Mutational analysis of a nanobody designed against a DUF302 protein

The target is a DUF302 domain-containing protein from the PVC group: MLYVRESSNSFGQVCKKLHEAAAENKFGVLGVHDLKDKMQSKGVAFDHECRVFDVCNPGKAKTVLESDMSVSTALPCRISVYEEYGTVKVATLKPTDVLALFQRPDLEPVAREVEDAMVRMIDAACNA

The starting nanobody, numbered sequentially along its chain, is: QVQLQESGGGLVQSGGSLRLSCAASRNIFDFHEMGWYRQAPGNQRELVASIFSDGDKFYVDSVKGRFTISRDIAENTVYLQMNSLNPEDTAVYYCKGGLAAGVAAENYWGKGTQVTVSS

A model of the two together, with the target as the first chain:
């Protein structure tokens, strides 16, 4: 279900590298959600680093949506960077597993292309 | 078709300030993301800051609290206000626009503006 990597890079370095890697792999970064800052700004105590990146390949998104608009409930793709047990982790729901929930085996090749690119982006962010 | 033009670079002493501008040849609201990258000699181009279509902003750690990205939609211009500059900020600064028109996301780059911070 999840693709997860650990990194020895700092939280800030991982976030920066992930952002840069998305651009290099033709994904648009549509937003970055700093959950720690958002919760603290509303008076909710939360001291764990967690940033969620919304990423999109518009051509792949168009292909999927033209086949099945209900897949919009799973878009855009999200990649989470967080600290857990003293390590920085990067995780995503595998597009191939997510798409399987929609029972559209004809879309598996597109989901795999997206997954392969996301794995490259995550690996680039986590490698030294 | 899409042109981005940076201005506002120059020489400044450590502790000083500069404001960079990036004028776009089309409505900047059409870009899902606009941002600033920089490249020092011998290094790869690196992200500095981004502003998204909804107005949210992102900064890398090394500039957070010192740099401010903003935009003026009426002027089709994105700005980078750089305060408390130090010599490590010396680089060519590039404006980037992410445009999802047509079949693929495309990135457009300006030609760059030199920023030099002397000690």
């Amino acid at each position: 279900m999840l693709y997860v990597r650990e990194s020895s890079n700092s939280f800030g370095q991982v976030c920066k590298k992930l952002h840069e890697a998305a651009a290099e792999n033709k994904f648009g970064v549509l937003g970055v959600h700093d959950l720690k800052d958002k919760m603290q700004s509303k008076g909710v105590a939360f001291d764990h680093e967690c940033r969620v990146f919304d990423v999109c390949n518009p051509g792949k998104a168009k292909t999927v949506l033209e086949s099945d608009m209900s897949v919009s409930t799973a878009l855009p793709c999200r990649i989470s960077v967080y600290e857990e047990y003293g390590t920085v982790k990067v995780a995503t729901l595998k597009p191939t597993d997510v798409l399987a929930l929609f029972q559209r085996p004809d879309l598996e090749p597109v989901a795999r292309e997206v997954e392969d690119a996301m794995v490259r982006m995550i690996d680039a962010a986590c490698n030294a | 078709q899409v042109q981005l033009q940076e201005s506002g670079g120059g020489l400044v002493q450590s502790g000083g300030s500069l404001r960079l501008s990036c004028a776009a040849s089309r409505n900047i609201f059409d870009f899902h993301e606009m941002g600033w990258y920089r490249q020092a000699p011998g290094n790869q181009r690196e992200l500095v800051a981004s502003i998204f279509s909804d107005g949210d902003k992102f900064y890398v750690d090394s500039v957070k609290g010192r740099f401010t990205i903003s935009r003026d939609i009426a002027e089709n211009t994105v700005y980078l206000q750089m305060n408390s500059l130090n010599p490590e900020d010396t680089a060519v600064y590039y404006c980037k626009g992410g445009l999802a028109a047509g079949v693929a996301a495309e990135n457009y780059w300006g030609k760059g503006t030199q920023v030099t911070v002397s000690s």

Every structure and outcome described here is a computed prediction, not a laboratory measurement.

(1) His32Leu/Phe52Tyr, in CDR1 and CDR2, comes out level in the prediction with the starting design, which remains the baseline. Leu32 keeps the histidine's contact with target Leu30 but loses Gly28. Tyr52 covers the target strand from Val29 to Val32, as phenylalanine does, and hydrogen-bonds to target His19. Binder Glu33 loses its own bond to that histidine, so gain and loss may cancel.

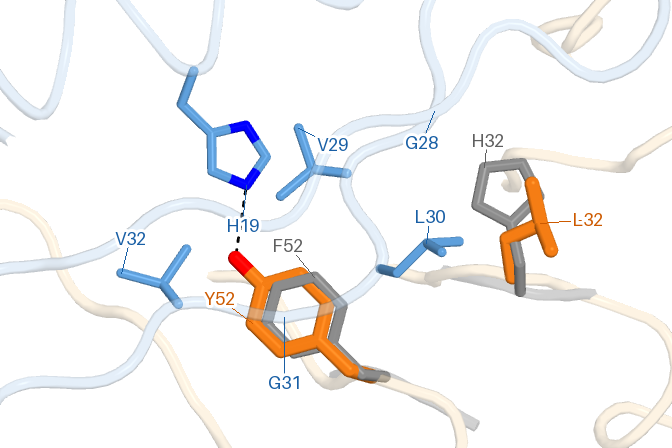
His32Leu/Phe52Tyr beside target His19 and Gly28 to Val32, with old side chains gray, new ones orange and target residues blue. The close-ups each come from a single predicted structure, whose polar contacts are dashed; the text follows the consensus of the predictions, so the two can differ.

(2) Asn107Asp, in CDR3, leaves predicted binding essentially unchanged and is not retained. Asparagine hydrogen-bonds to the backbone of target Ala23, whereas aspartate, which lacks the amide donor, only grazes that residue. The bond seems to contribute little.

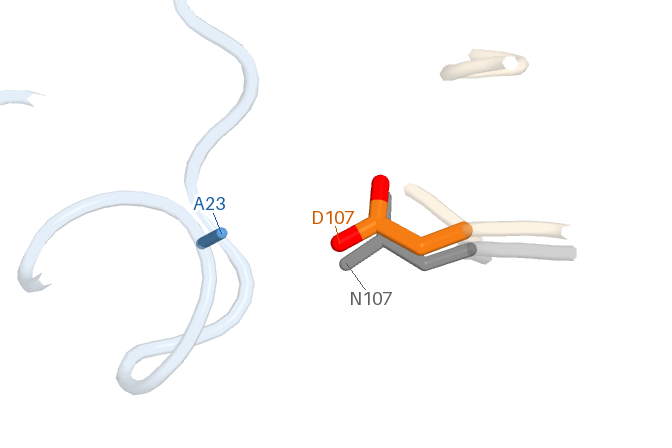
Asn107Asp beside target Ala23.

(3) Phe58Met/Val103Ile, in CDR2 and CDR3, ties with the baseline, which stands. Met58 still rests against target His19 but gives up the ring's contact with Val32. Position 103 keeps its hydrogen bond to target Gly59, a link between backbones that needs no particular side chain.

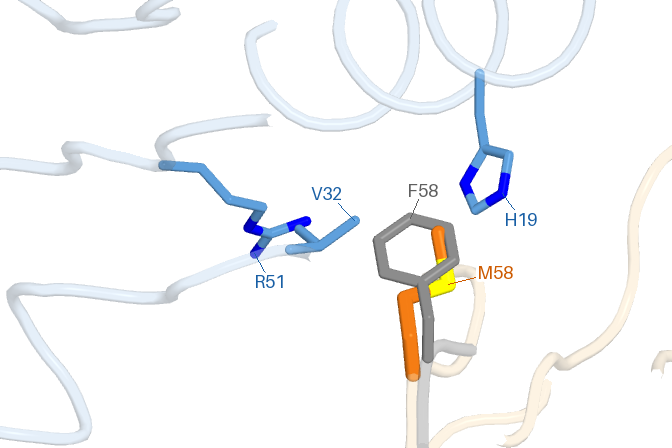
Phe58Met with target His19, Val32 and Arg51.

(4) Glu33His/Ala104Glu, in CDR1 and CDR3, comes out far behind in the prediction. In the baseline, Glu33 hydrogen-bonds to His19 on a target helix, while Ala104 only brushes target Pro58. The variant cannot be placed reliably, so its contacts are unknown. Loss of the glutamate at 33 is a plausible cause, but the mutations are not separated.

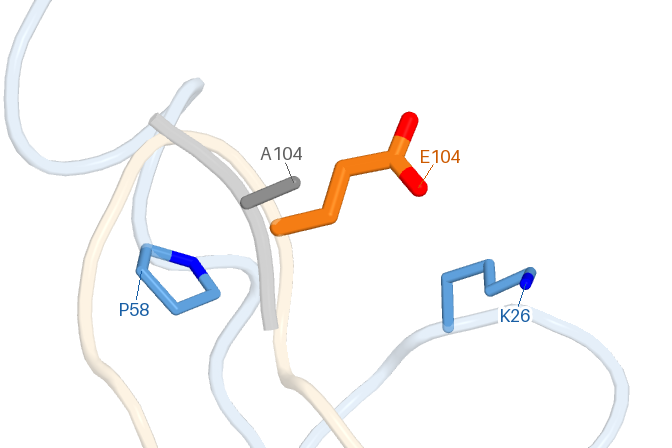
Ala104Glu near target Lys26 and Pro58.

(5) Phe58Lys is predicted to impair binding severely. The phenylalanine lies against target His19 and Val32, and with lysine no dependable complex emerges. Since methionine is tolerated here, the likely problem is a positive charge on a largely nonpolar patch near target Arg51, more than the missing ring.

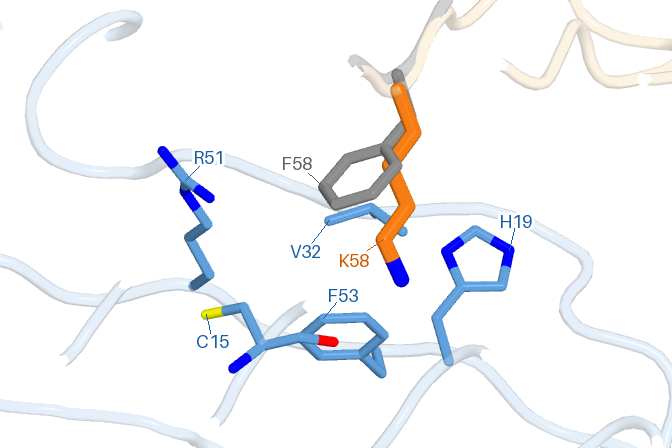
Phe58Lys, laid onto the earlier pose, with target His19, Val32 and Arg51.

(6) With Glu33Arg/Phe52Tyr, the design falls far behind the baseline. Its position on the target becomes uncertain. Arginine replaces the carboxylate that bonds to target His19 with a long, positive side chain, and tyrosine adds a hydroxyl beside the target's Val29 to Val32 strand. Either could disturb the fit.

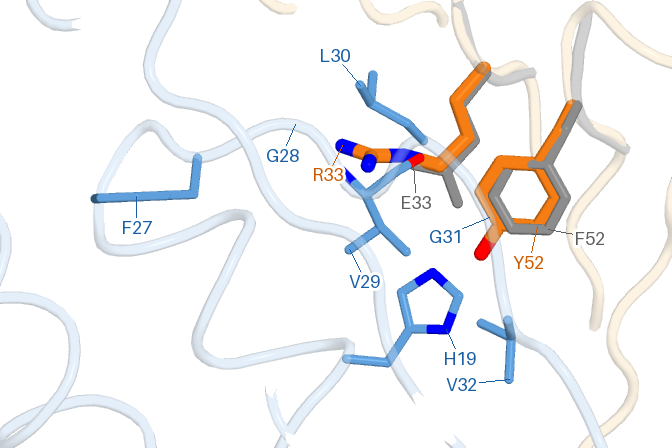
Glu33Arg/Phe52Tyr, laid onto the earlier pose, with target His19 and Phe27 to Val32.

(7) Glu33Lys/Ser50Gly is also predicted to impair binding greatly. Ser50, in CDR2, hardly reaches target His19, whereas Glu33 bonds to it, and the variant has no trustworthy contacts to compare. Charged lysine cannot accept a hydrogen bond, which may explain the result, although glycine could also loosen CDR2.

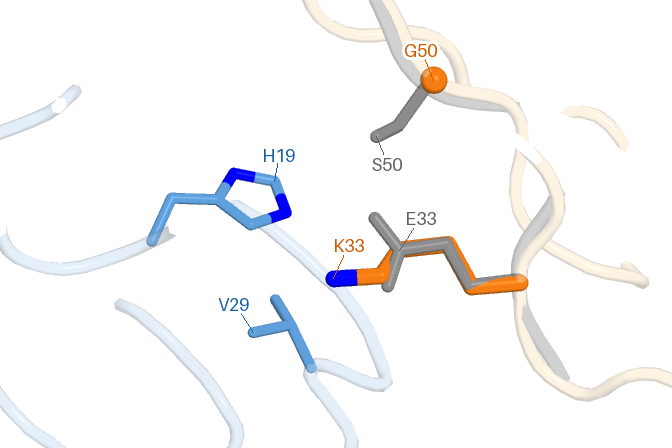
Glu33Lys/Ser50Gly, laid onto the earlier pose, with target His19 and Val29.

(8) Phe58Ile/Ala100Leu comes out ahead in the prediction and becomes the baseline. Ile58 preserves the contacts with target His19 and Val32. In CDR3, Leu100 keeps alanine's contact with target Pro58 and extends to Leu30, while binder Glu33 now also presses against target His19. Fuller nonpolar coverage is a reasonable explanation, though neither mutation can be credited alone.

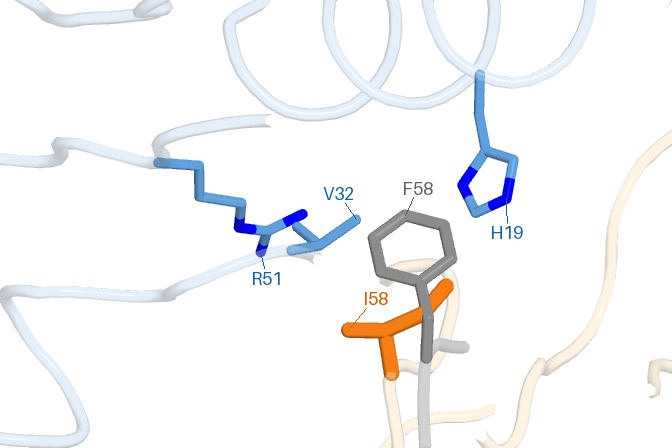
Phe58Ile with target His19, Val32 and Arg51.

(9) Phe52Leu/Ala105Leu makes no appreciable difference to the prediction and is set aside. Leu52 touches only Gly31 of the target strand, while in CDR3 the larger Leu105 spreads from target Phe27 to Lys26 and Gly28. Binder Val103 gains target Lys62, but Leu100 loses target Leu30, and salt bridges from binder Asp56 and Lys64 to target Lys38 and Asp37, respectively, disappear. These exchanges appear to balance.

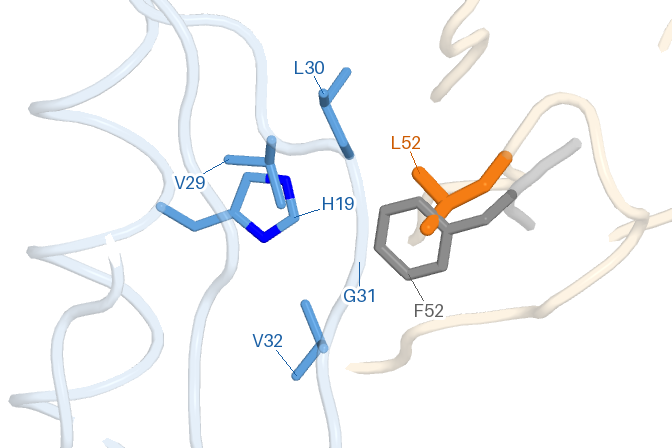
Phe52Leu beside target His19 and Val29 to Val32.

(10) Glu33Leu/Asn107Asp ends up far behind the baseline. No reliable binding mode is found. Leucine might imitate the packing of Glu33 against target His19, but not its hydrogen bond. Asn107 only skims target Ala23 in this baseline, and its mutation is neutral in trial 2, so suspicion falls mainly on position 33.

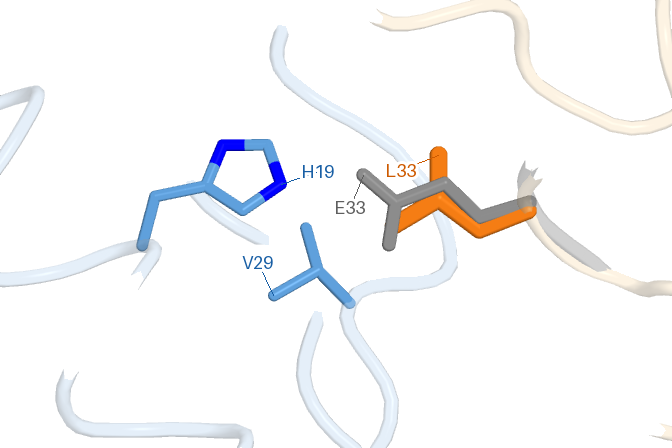
Glu33Leu, laid onto the earlier pose, with target His19 and Val29.

(11) Phe52Tyr, now alone, is predicted to impair binding sharply. Phenylalanine lies along target Val29 to Val32, and adding a hydroxyl leaves the complex poorly defined. The same mutation is tolerated in trial 1, alongside His32Leu and before Phe58Ile/Ala100Leu. Its effect therefore seems to depend on the surrounding sequence, in a way the contacts do not explain.

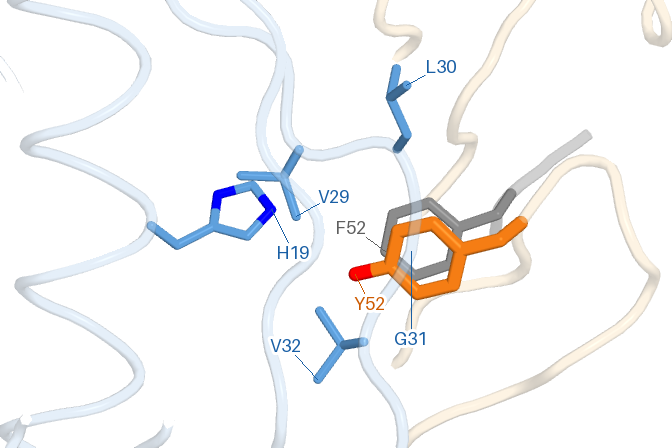
Phe52Tyr beside target His19 and Val29 to Val32.

(12) The CDR3 pair Gly102Glu/Ala104Gln is predicted to improve binding and is carried forward. Where glycine merely grazes target Pro58, Glu102 makes a backbone hydrogen bond with target Gly59 and a salt bridge with Lys62. Gln104 rests against target Lys26, as alanine does in the preceding baseline. Acidic and polar side chains plausibly suit these lysines, but their individual shares are unresolved.

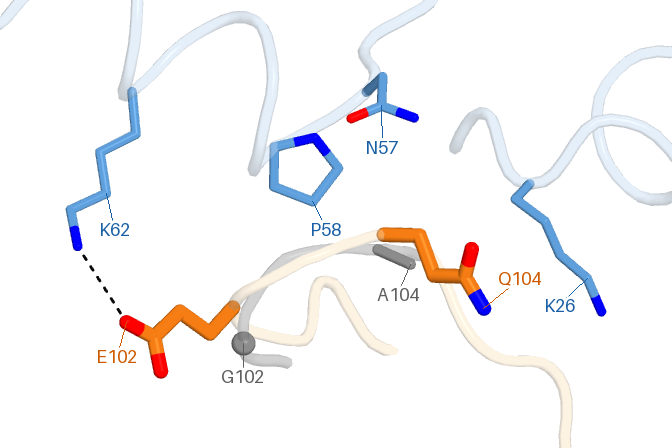
Gly102Glu/Ala104Gln with target Lys26, Pro58 and Lys62.

(13) Ala101Phe/Gln104Tyr/Ala105Lys, all in CDR3, comes out far behind in the prediction. In the baseline, Ala101 sits at the edge of target Pro58, Gln104 meets target Lys26, and Ala105 lies against target Phe27 while bonding backbone to backbone with Lys26. The variant has no convincing placement. The rings may crowd the loop, or the new lysine may repel target Lys26.

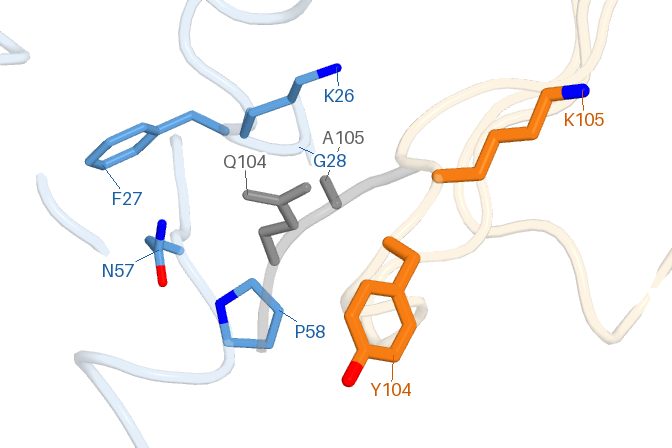
Gln104Tyr/Ala105Lys, laid onto the earlier pose, with target Lys26, Phe27 and Pro58.

(14) Ser50Ala moves the design ahead in the prediction and joins the baseline. Serine and alanine both make only marginal contact with target His19, so the contacts do not account for the gain. A small nonpolar residue may simply sit better here than one with a hydroxyl.

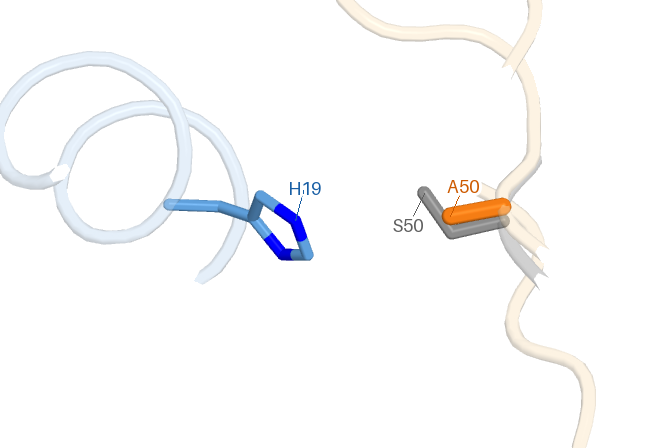
Ser50Ala beside target His19.

(15) Phe52Leu/Asp54Asn/Ala101Gly is predicted to improve binding, and all three mutations are kept. Leu52 touches only target Gly31, whereas the ring reaches His19 and Val29 to Val32. Position 54, in CDR2, has no persistent target contact before or after, and position 101 still only brushes target Pro58. Binder Ala105 gains packing against target Lys26. These contacts give no clear reason for the improvement, which could involve charge or loop flexibility.

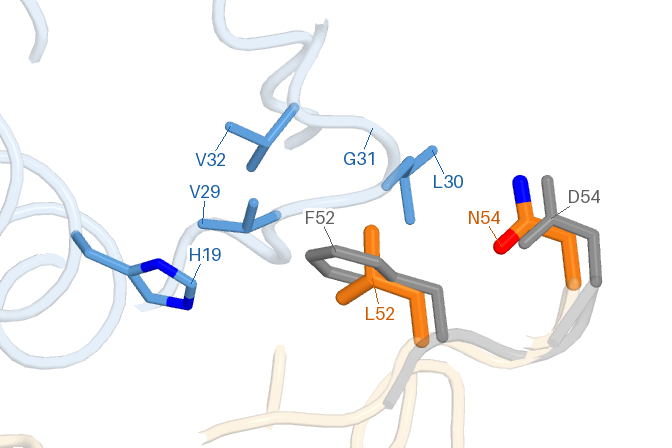
Phe52Leu/Asp54Asn with target His19 and Val29 to Val32.

(16) Glu33Tyr drops the design far behind the baseline. Glutamate both lies against target His19 and hydrogen-bonds to it, and with the bulky, neutral tyrosine the nanobody cannot be positioned with confidence. This single mutation isolates position 33 and supports the inference that its carboxylate anchors the modelled interface.

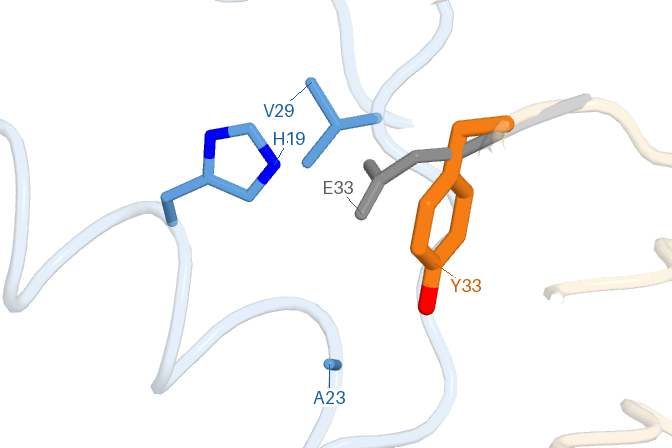
Glu33Tyr, laid onto the earlier pose, with target His19, Ala23 and Val29.

(17) Ile58Leu/Val103Ser/Gln104Glu comes out about even with the baseline and is not adopted. Leu58 keeps target Val32 but loses His19, Ser103 preserves the backbone bond to target Gly59, and Glu104 adds a salt bridge to the existing contact with target Lys26. The charge pair may offset the lost packing, or both may matter little.

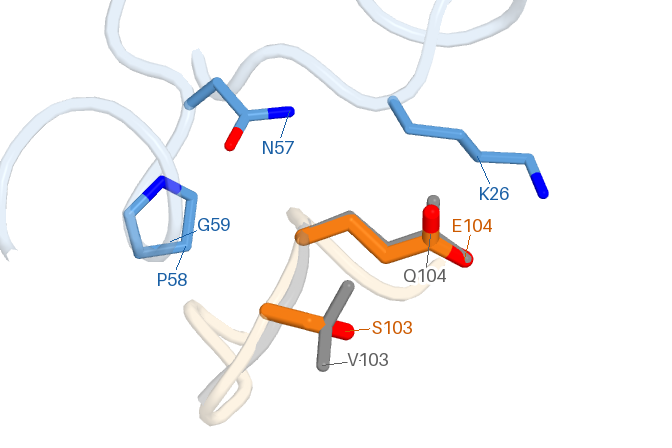
Val103Ser/Gln104Glu with target Lys26, Pro58 and Gly59.

The best design is that of trial 15, carrying Ser50Ala/Phe52Leu/Asp54Asn/Phe58Ile/Ala100Leu/Ala101Gly/Gly102Glu/Ala104Gln. It comes out far ahead of the starting nanobody, with a confidently predicted interface. Its sequence is: QVQLQESGGGLVQSGGSLRLSCAASRNIFDFHEMGWYRQAPGNQRELVAAILSNGDKIYVDSVKGRFTISRDIAENTVYLQMNSLNPEDTAVYYCKGGLLGEVQAENYWGKGTQVTVSS

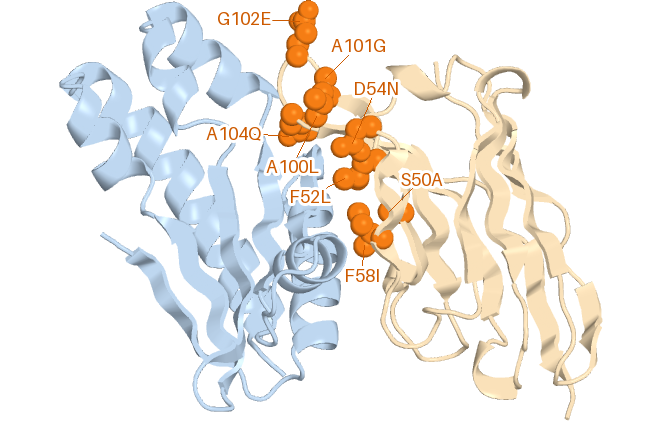
The final complex, with the target pale blue, the binder pale orange and side chains that differ from the start as orange spheres.

The predictions favor a binder organized around target His19. Binder Glu33 is its hydrogen-bonding partner, and every variant with histidine, arginine, lysine, leucine or tyrosine there falls far behind, although only tyrosine is tested alone. Nearby, they favor alanine over serine at 50 and a nonpolar residue at 58, facing target His19 and Val32. Leucine or phenylalanine serves at 52, over target Gly31. The unmutated framework also meets the target helix, with binder Glu46 and Val60 at target Lys16, and binder Leu47 at target His19 and Glu20.

In CDR3, the favored design has Leu100 spanning target Leu30 and Pro58, and backbone hydrogen bonds from positions 103 and 105 to target Gly59 and Lys26. Position 103 accepts valine, isoleucine or serine. Glu102 and Gln104 are favored as a pair, although the salt bridge to target Lys62 does not persist in the final model. The predictions argue against replacing Glu33, placing lysine at 58, relying on tyrosine at 52, or combining aromatic residues at 101 and 104 with lysine at 105.